# Shaping a minibinder against an NTF2 family protein

The target was a nuclear transport factor 2 (NTF2) family protein from Ilumatobacter sp. Its binding site lay across a β-sheet, where aromatic and small nonpolar side chains were bordered by polar residues and an acidic loop.

Target sequence: MAGDAHDTITRFWEIQDRGDYAPLADLFADDAQVVDPVYGTFTGGEAIAGFFTMMNTEMAKVGATFRLVDLAGDDEAAWAQWEVTTTDGRPPRQGVGVYRVSNGRLTYYKDYMNA

The starting minibinder had 68 residues: DEEAERERRFLRRLRRFFRALFRTRLSGFSREQAKALLADILESIPPRRPGARAFVEEVEERFLRAFP

Here is the predicted structure of the unmutated complex.
């Protein structure tokens, strides 16, 4: 049986697959934190909304496509394995996310990506 | 009972997740990134899931032992 964190990340990937990052901010609590391996740390709803709007621009620059490889989680935490491919000649990169949910909203979202 | 069955299913899914992670994902991570990731995963597992916590602690220990 899946839990709130698992389902929230499933929803995250459904929204992201539509091709617009900006709505992802709505999944986050007002006091949440996003830690991105490239762009750094974004704390609070306004900063997180800015991060996802920026991601539209930045990911379009390199033709990025993200793929969910595997997802595990329960009510409070979830973990994802994902892959990103780009159109700039670089080989695919792999990543792992560590996520936490409270009261139906993401409170912690940290991605790790290999070199 | 129902709670024990849920814990066993969760642990099976977590073991599958980590097996795949070790096979394909960690090969490109630096040693320090992998340590940080495993620690972060452990921190994210709630105390009421002692089986899952024990499994991740074992994985972390094996990783540190195998890394020169």

Binder helix 1 lay over target Ala72, Trp79 and Gln81, and the following loop reached target Tyr112 to Asn114. Helix 2 crossed target Val96, Val98 and Tyr108, then led into a loop beside target Asp74 and Glu76.

All structures and binding effects described here were computed, not measured. Each trial edited the best binder so far, called the template, and was compared with it.

## Helix 2 and its flanking loops

Trial 1 made F29V+D40Q. Binder Phe29, in the first loop, had rested against target Tyr112, Met113 and Asn114. Binder Asp40, in helix 2, had touched target Val98 and hydrogen-bonded to Tyr108 and Tyr112. Predicted affinity decreased sharply, and the template stayed. The variant could not be placed reliably on the target, so its contacts were unknown. Losing the ring, the charge or both may have been responsible.

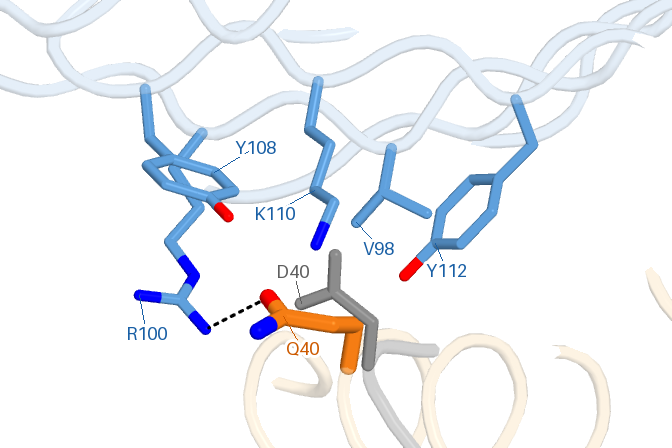
D40Q beside target Val98, Arg100, Tyr108, Lys110 and Tyr112, with the old side chain gray, the new one orange and target residues blue. Throughout, dashed lines are the polar contacts of just the one model drawn; the discussion ignores those that don't recur across predictions.

In trial 2, L37P+R48Y replaced a helix 2 leucine that touched target Val96 and Tyr112, and a loop arginine that formed a salt bridge with target Glu76. The pair was predicted to weaken binding and was dropped. Binder Pro37 kept the same neighbours, while Tyr48 offered target Glu76 a hydrogen bond, and several contacts shifted elsewhere. Proline lacks the backbone NH that helices use for hydrogen bonding, so strain may have added to the lost charge pairing.

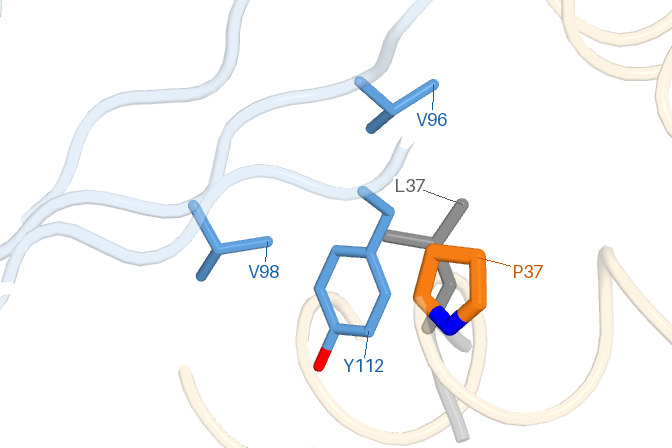
L37P with target Val96, Val98 and Tyr112.

Trial 3, P46E+R49E, changed the second loop, where binder Pro46 lay against target Glu76 and binder Arg49 paired with target Asp74. Predicted affinity decreased, leaving the template unchanged. Neither glutamate held a lasting contact, although binder Arg48 gained a salt bridge to target Asp74. The target's acidic loop probably repelled the added negative charges.

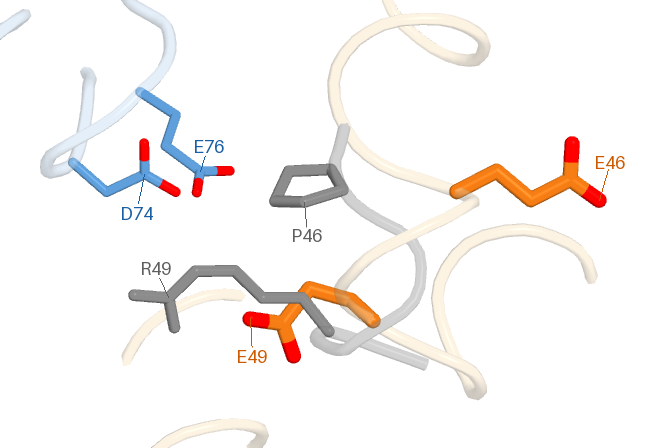
P46E and R49E with target Asp74 and Glu76.

Trial 4 introduced T24S+P46S. Binder Thr24, at the end of helix 1, had only grazed target Gln81 and Gln94, and binder Pro46 had touched target Glu76. These edits were predicted to strengthen binding, and the variant became the template. Binder Ser24 had no consistent partner, and Ser46 just brushed target Glu76. The contacts did not explain the gain, and neither edit could be credited alone.

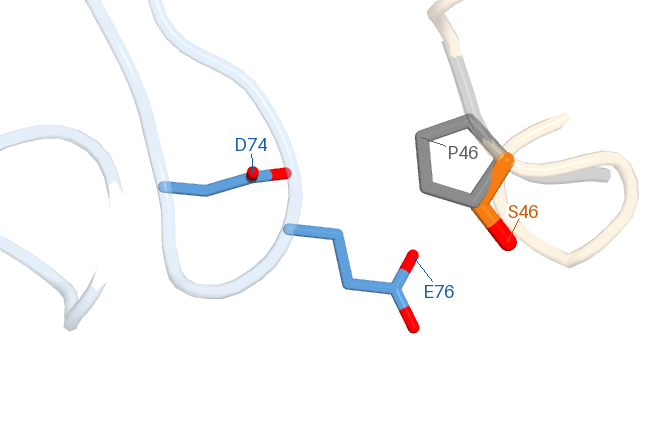
P46S near target Asp74 and Glu76.

## Helix 1 and the face of the sheet

Trial 5 combined F17L+D40S. Binder Phe17 had spread across two target strands, touching Asp70 to Ala72 and Trp79 to Gln81, while binder Asp40 had bonded to target Tyr108 and Tyr112. A large decrease in predicted affinity followed, and the edits were discarded. No dependable bound arrangement emerged. Smaller side chains may have loosened both helices from the sheet, but the two effects could not be separated.

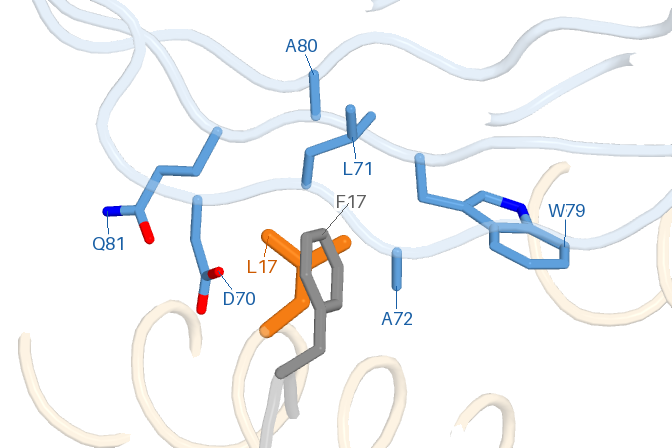
F17L with target Asp70, Leu71, Ala72, Trp79, Ala80 and Gln81.

In trial 6, A20W+L21Y enlarged two helix 1 residues near target Gln81, which the alanine had skimmed and the leucine had contacted more fully. The change was predicted to weaken binding greatly and was not kept. Binder Trp20 reached target Gln81, Gln94 and Val96, but binder Tyr21 hardly met Gln81. Binder Phe17 lost target Asp70 and Ala72, and binder Ser44 lost its hydrogen bond to target Trp79. The added bulk likely displaced existing contacts.

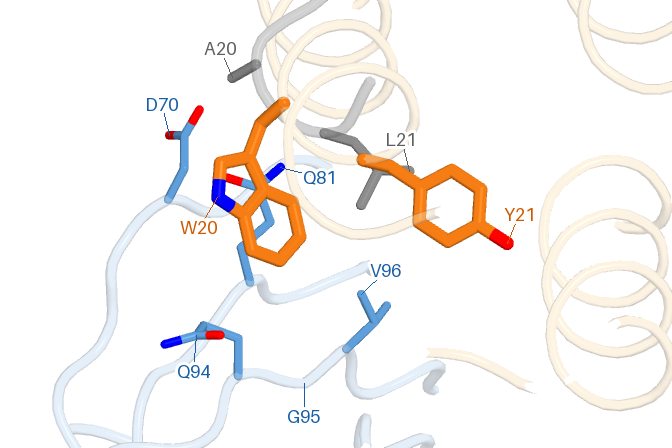
A20W and L21Y with target Asp70, Gln81, Gln94, Gly95 and Val96.

Trial 7 tested L14F+F17D. Binder Leu14 had leaned on target Trp79, about a helical turn from the broad footprint of binder Phe17. Predicted affinity decreased, so the template stood. Binder Phe14 still met target Trp79, but binder Asp17 retained only target Ala72. A short, charged side chain probably covered this patch poorly, especially near target Asp70, and new contacts from binder Leu21 and Leu26 apparently did not compensate.

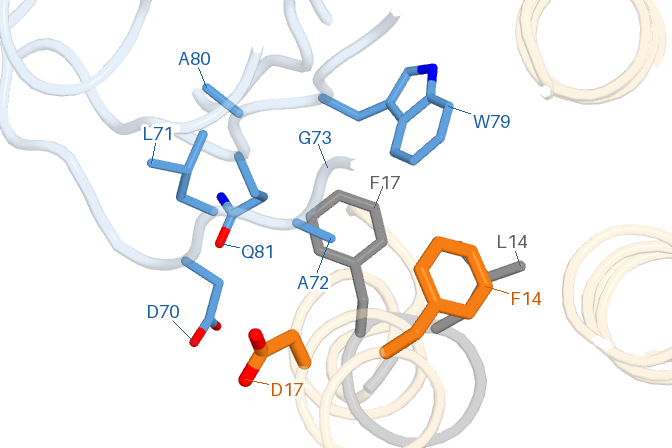
L14F and F17D with target Asp70 to Gly73 and Trp79 to Gln81.

Trial 8, L21I+F29Y, altered the binder leucine beside target Gln81 and the loop phenylalanine against target Tyr112, Met113 and Asn114. Binding was predicted to weaken, and the pair was set aside. Binder Ile21 touched target Val96 instead of Gln81, while binder Tyr29 kept the old ring's partners. Isoleucine's branching near the backbone or partial burial of the new hydroxyl could have carried a cost, though the contacts did not settle this.

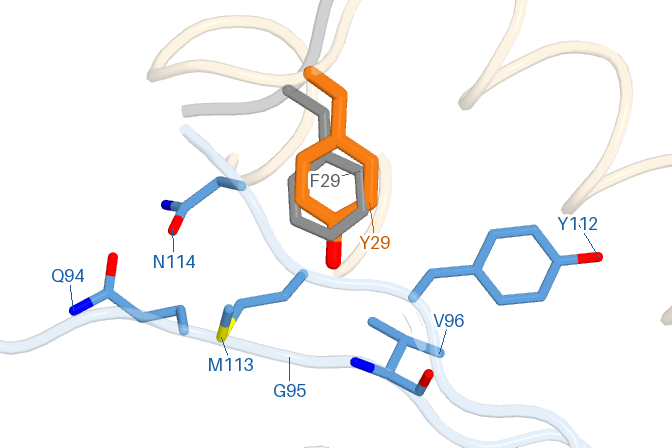
F29Y with target Gln94 to Val96 and Tyr112 to Asn114.

Trial 9 made F10L+R13G, earlier in helix 1. Binder Phe10 had touched target Asp74 and Trp79, and binder Arg13 had scarcely reached target Ala72. Predicted affinity increased greatly, and both edits entered the template. Binder Leu10 kept those partners and added target Gly73, while binder Gly13 remained marginal. Binder Arg9 gained a hydrogen bond to the backbone of target Met1. Binder Arg16 gained one to the backbone of target Leu71, plus a salt bridge with Asp70. Smaller side chains may have let the helix settle closer, although neither edit was tested alone.

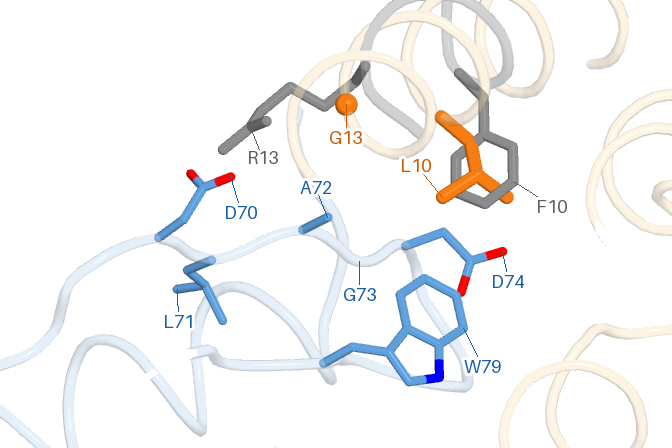
F10L and R13G with target Asp70 to Asp74 and Trp79.

## Binder position 40 and the target's tyrosines

Trial 10 introduced R25G+D40E. In this template, binder loop residue Arg25 had no stable contact. Binder Asp40 nestled against target Val98, Tyr108 and Tyr112, hydrogen-bonded to both tyrosines and formed a salt bridge with target Arg100. The edits were predicted to weaken binding severely and were dropped. Binder Gly25 only skimmed the sheet. Glu40 kept both hydrogen bonds, but lost close packing with target Tyr112 and paired with Lys110 instead of Arg100. Its extra methylene probably spoiled the fit, though glycine could also have loosened the loop.

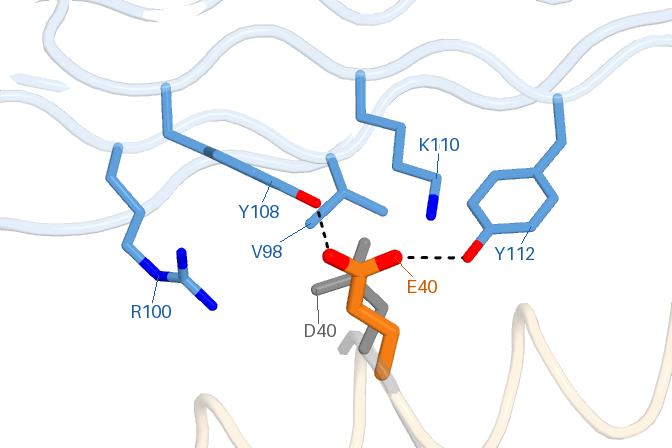
D40E in trial 10, with target Val98, Arg100, Tyr108, Lys110 and Tyr112.

In trial 11, D40E+A54E changed the same tyrosine-bound aspartate along with binder Ala54, a helix 3 residue without a steady target partner. Predicted affinity decreased steeply, and the template was retained. Binder Glu54 found no partner either, while Glu40 again switched to target Lys110. Helix 1 lost contacts, including that of binder Leu10 with target Trp79. Because position 54 lay outside the interface, D40E was the likelier cause.

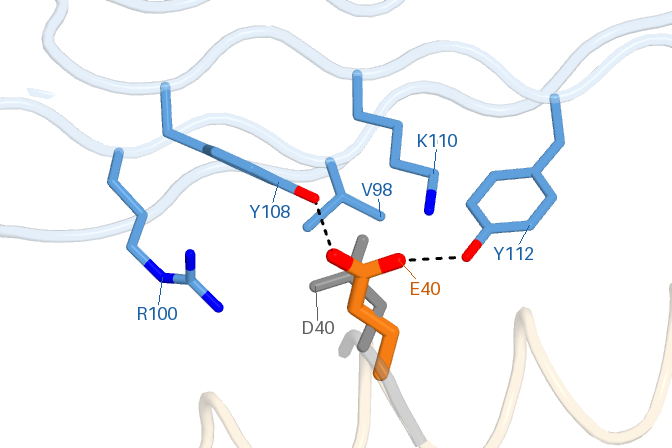
D40E in trial 11, with target Val98, Arg100, Tyr108, Lys110 and Tyr112.

Trial 12, A20S+D40E, paired that aspartate edit with a change to the binder alanine that grazed target Gln81. This variant was also predicted to bind much more weakly and was discarded. Binder Ser20 hydrogen-bonded to target Gln81, but binder Glu40 rearranged as before. Similar losses with different companion edits suggested that side-chain length mattered at position 40, even with the charge preserved.

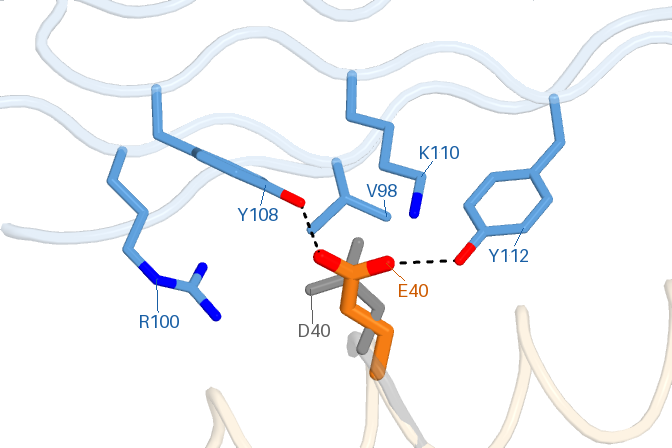
D40E in trial 12, with target Val98, Arg100, Tyr108, Lys110 and Tyr112.

## Around target Trp79, Gln81 and Val96

Trial 13 tested S44F+R48E. Binder Ser44, at the end of helix 2, had hydrogen-bonded to target Trp79 and touched Arg100, while binder Arg48 had paired with target Glu76. Predicted affinity fell a long way, and neither edit was kept. Binder Phe44 contacted target Ala77, Trp79, Val98 and Arg100 without the hydrogen bond, and binder Glu48 had no lasting partner. Binder Arg9 and Arg16 also lost their bonds to the target backbone. Wider nonpolar contact apparently could not repay the lost polar interactions.

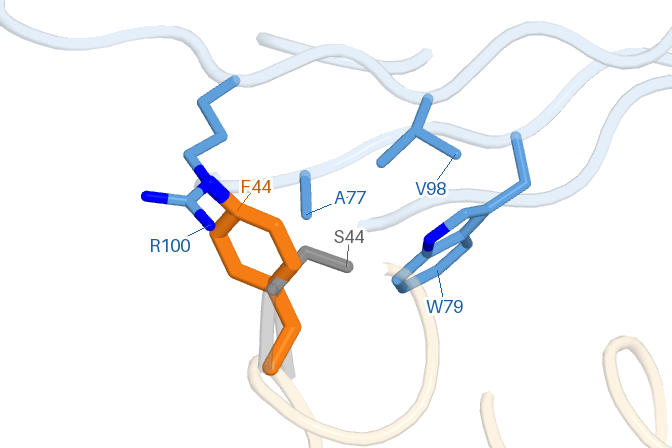
S44F with target Ala77, Trp79, Val98 and Arg100.

Trial 14 made F17H+S27T. Binder Phe17 had covered target Asp70, Ala72, Trp79 to Gln81 and Val96, and binder loop residue Ser27 had made a backbone hydrogen bond with target Asn114. The pair was predicted to weaken binding substantially, so the template remained. Binder Thr27 kept that bond. His17 kept most of the ring's neighbours and added hydrogen bonds to target Asp70 and Gln81, but lost Val96. Stripping water from this more polar ring may have cost more than the new bonds returned.

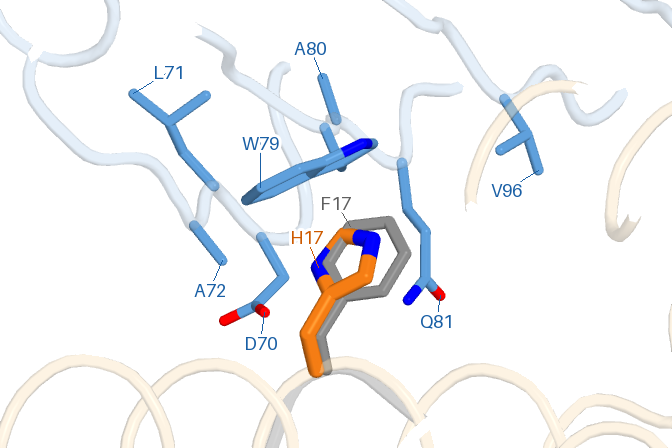
F17H with target Asp70 to Ala72, Trp79 to Gln81, and Val96.

In trial 15, L37M+S46P replaced the binder leucine against target Val96 and Tyr112, and restored proline where serine had brushed target Glu76. Predicted affinity decreased greatly, and the variant was dropped. Both new residues kept their predecessors' contacts, but binder Ser44 moved its hydrogen bond from target Trp79 to Arg100. Proline may have repositioned the end of helix 2, although the starting design had held both that proline and the Trp79 bond. The more flexible methionine could equally have contributed.

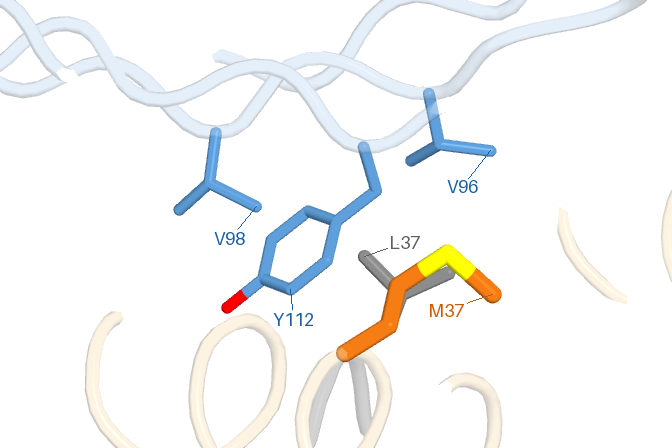
L37M with target Val96, Val98 and Tyr112.

Trial 16 introduced R9H+A20L in helix 1. Binder Arg9 had bonded to the backbone of target Met1, and binder Ala20 had lightly touched target Gln81. The edits were predicted to weaken binding by a wide margin and were not adopted. Binder His9 touched target Met1 without the hydrogen bond, binder Leu20 pressed against target Gln81, and binder Ser44 lost contact with target Arg100. Either the missing bond or crowding at position 20 could have accounted for the decrease.

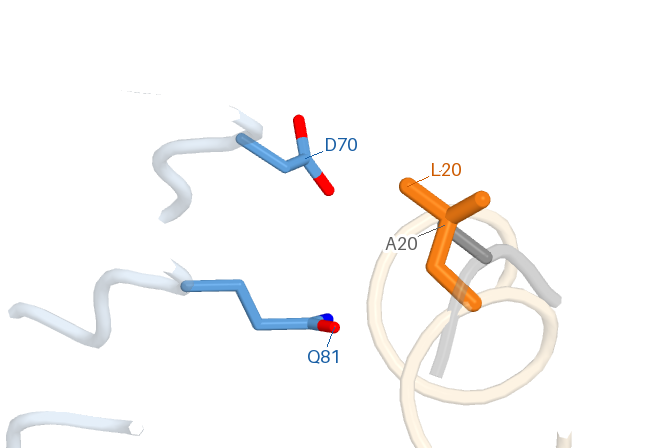
A20L with target Asp70 and Gln81.

## The whole interface

The best design overall came from trial 9. It carried F10L+R13G+T24S+P46S, and its predicted affinity was far higher than that of the start.

Final sequence: DEEAERERRLLRGLRRFFRALFRSRLSGFSREQAKALLADILESISPRRPGARAFVEEVEERFLRAFP

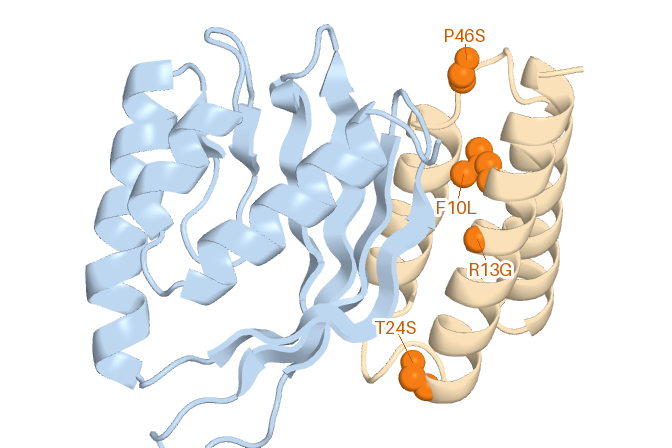
The final complex, with the target pale blue, the binder pale orange and side chains that differ from the start as orange spheres.

The predictions favored a binder that covered the sheet with nonpolar side chains. Binder Phe17 spread across its strands, and binder Leu10, Leu14, Ile41 and Ile45 gathered around target Trp79. Binder Leu21 met target Gln81, while binder Phe29 and Leu37 met target Tyr112. Reduced bulk at binder positions 10 and 13 was favored as a pair, as were serines at 24 and 46.

The favored polar groups were a short carboxylate at binder position 40 for target Tyr108, Tyr112 and Arg100, and a small hydroxyl side chain at 44 for target Trp79. Binder arginines at 6, 16, 48 and 49 matched the target's acidic edge, and binder Arg9 reached its backbone.

Since edits always came in pairs, preferences at single positions remained inferences. Within that limit, the predictions argued against a smaller or polar residue at binder position 17, a longer or uncharged one at 40, bulk at 20 or 44, proline within helix 2, and acidic residues facing the target's acidic loop.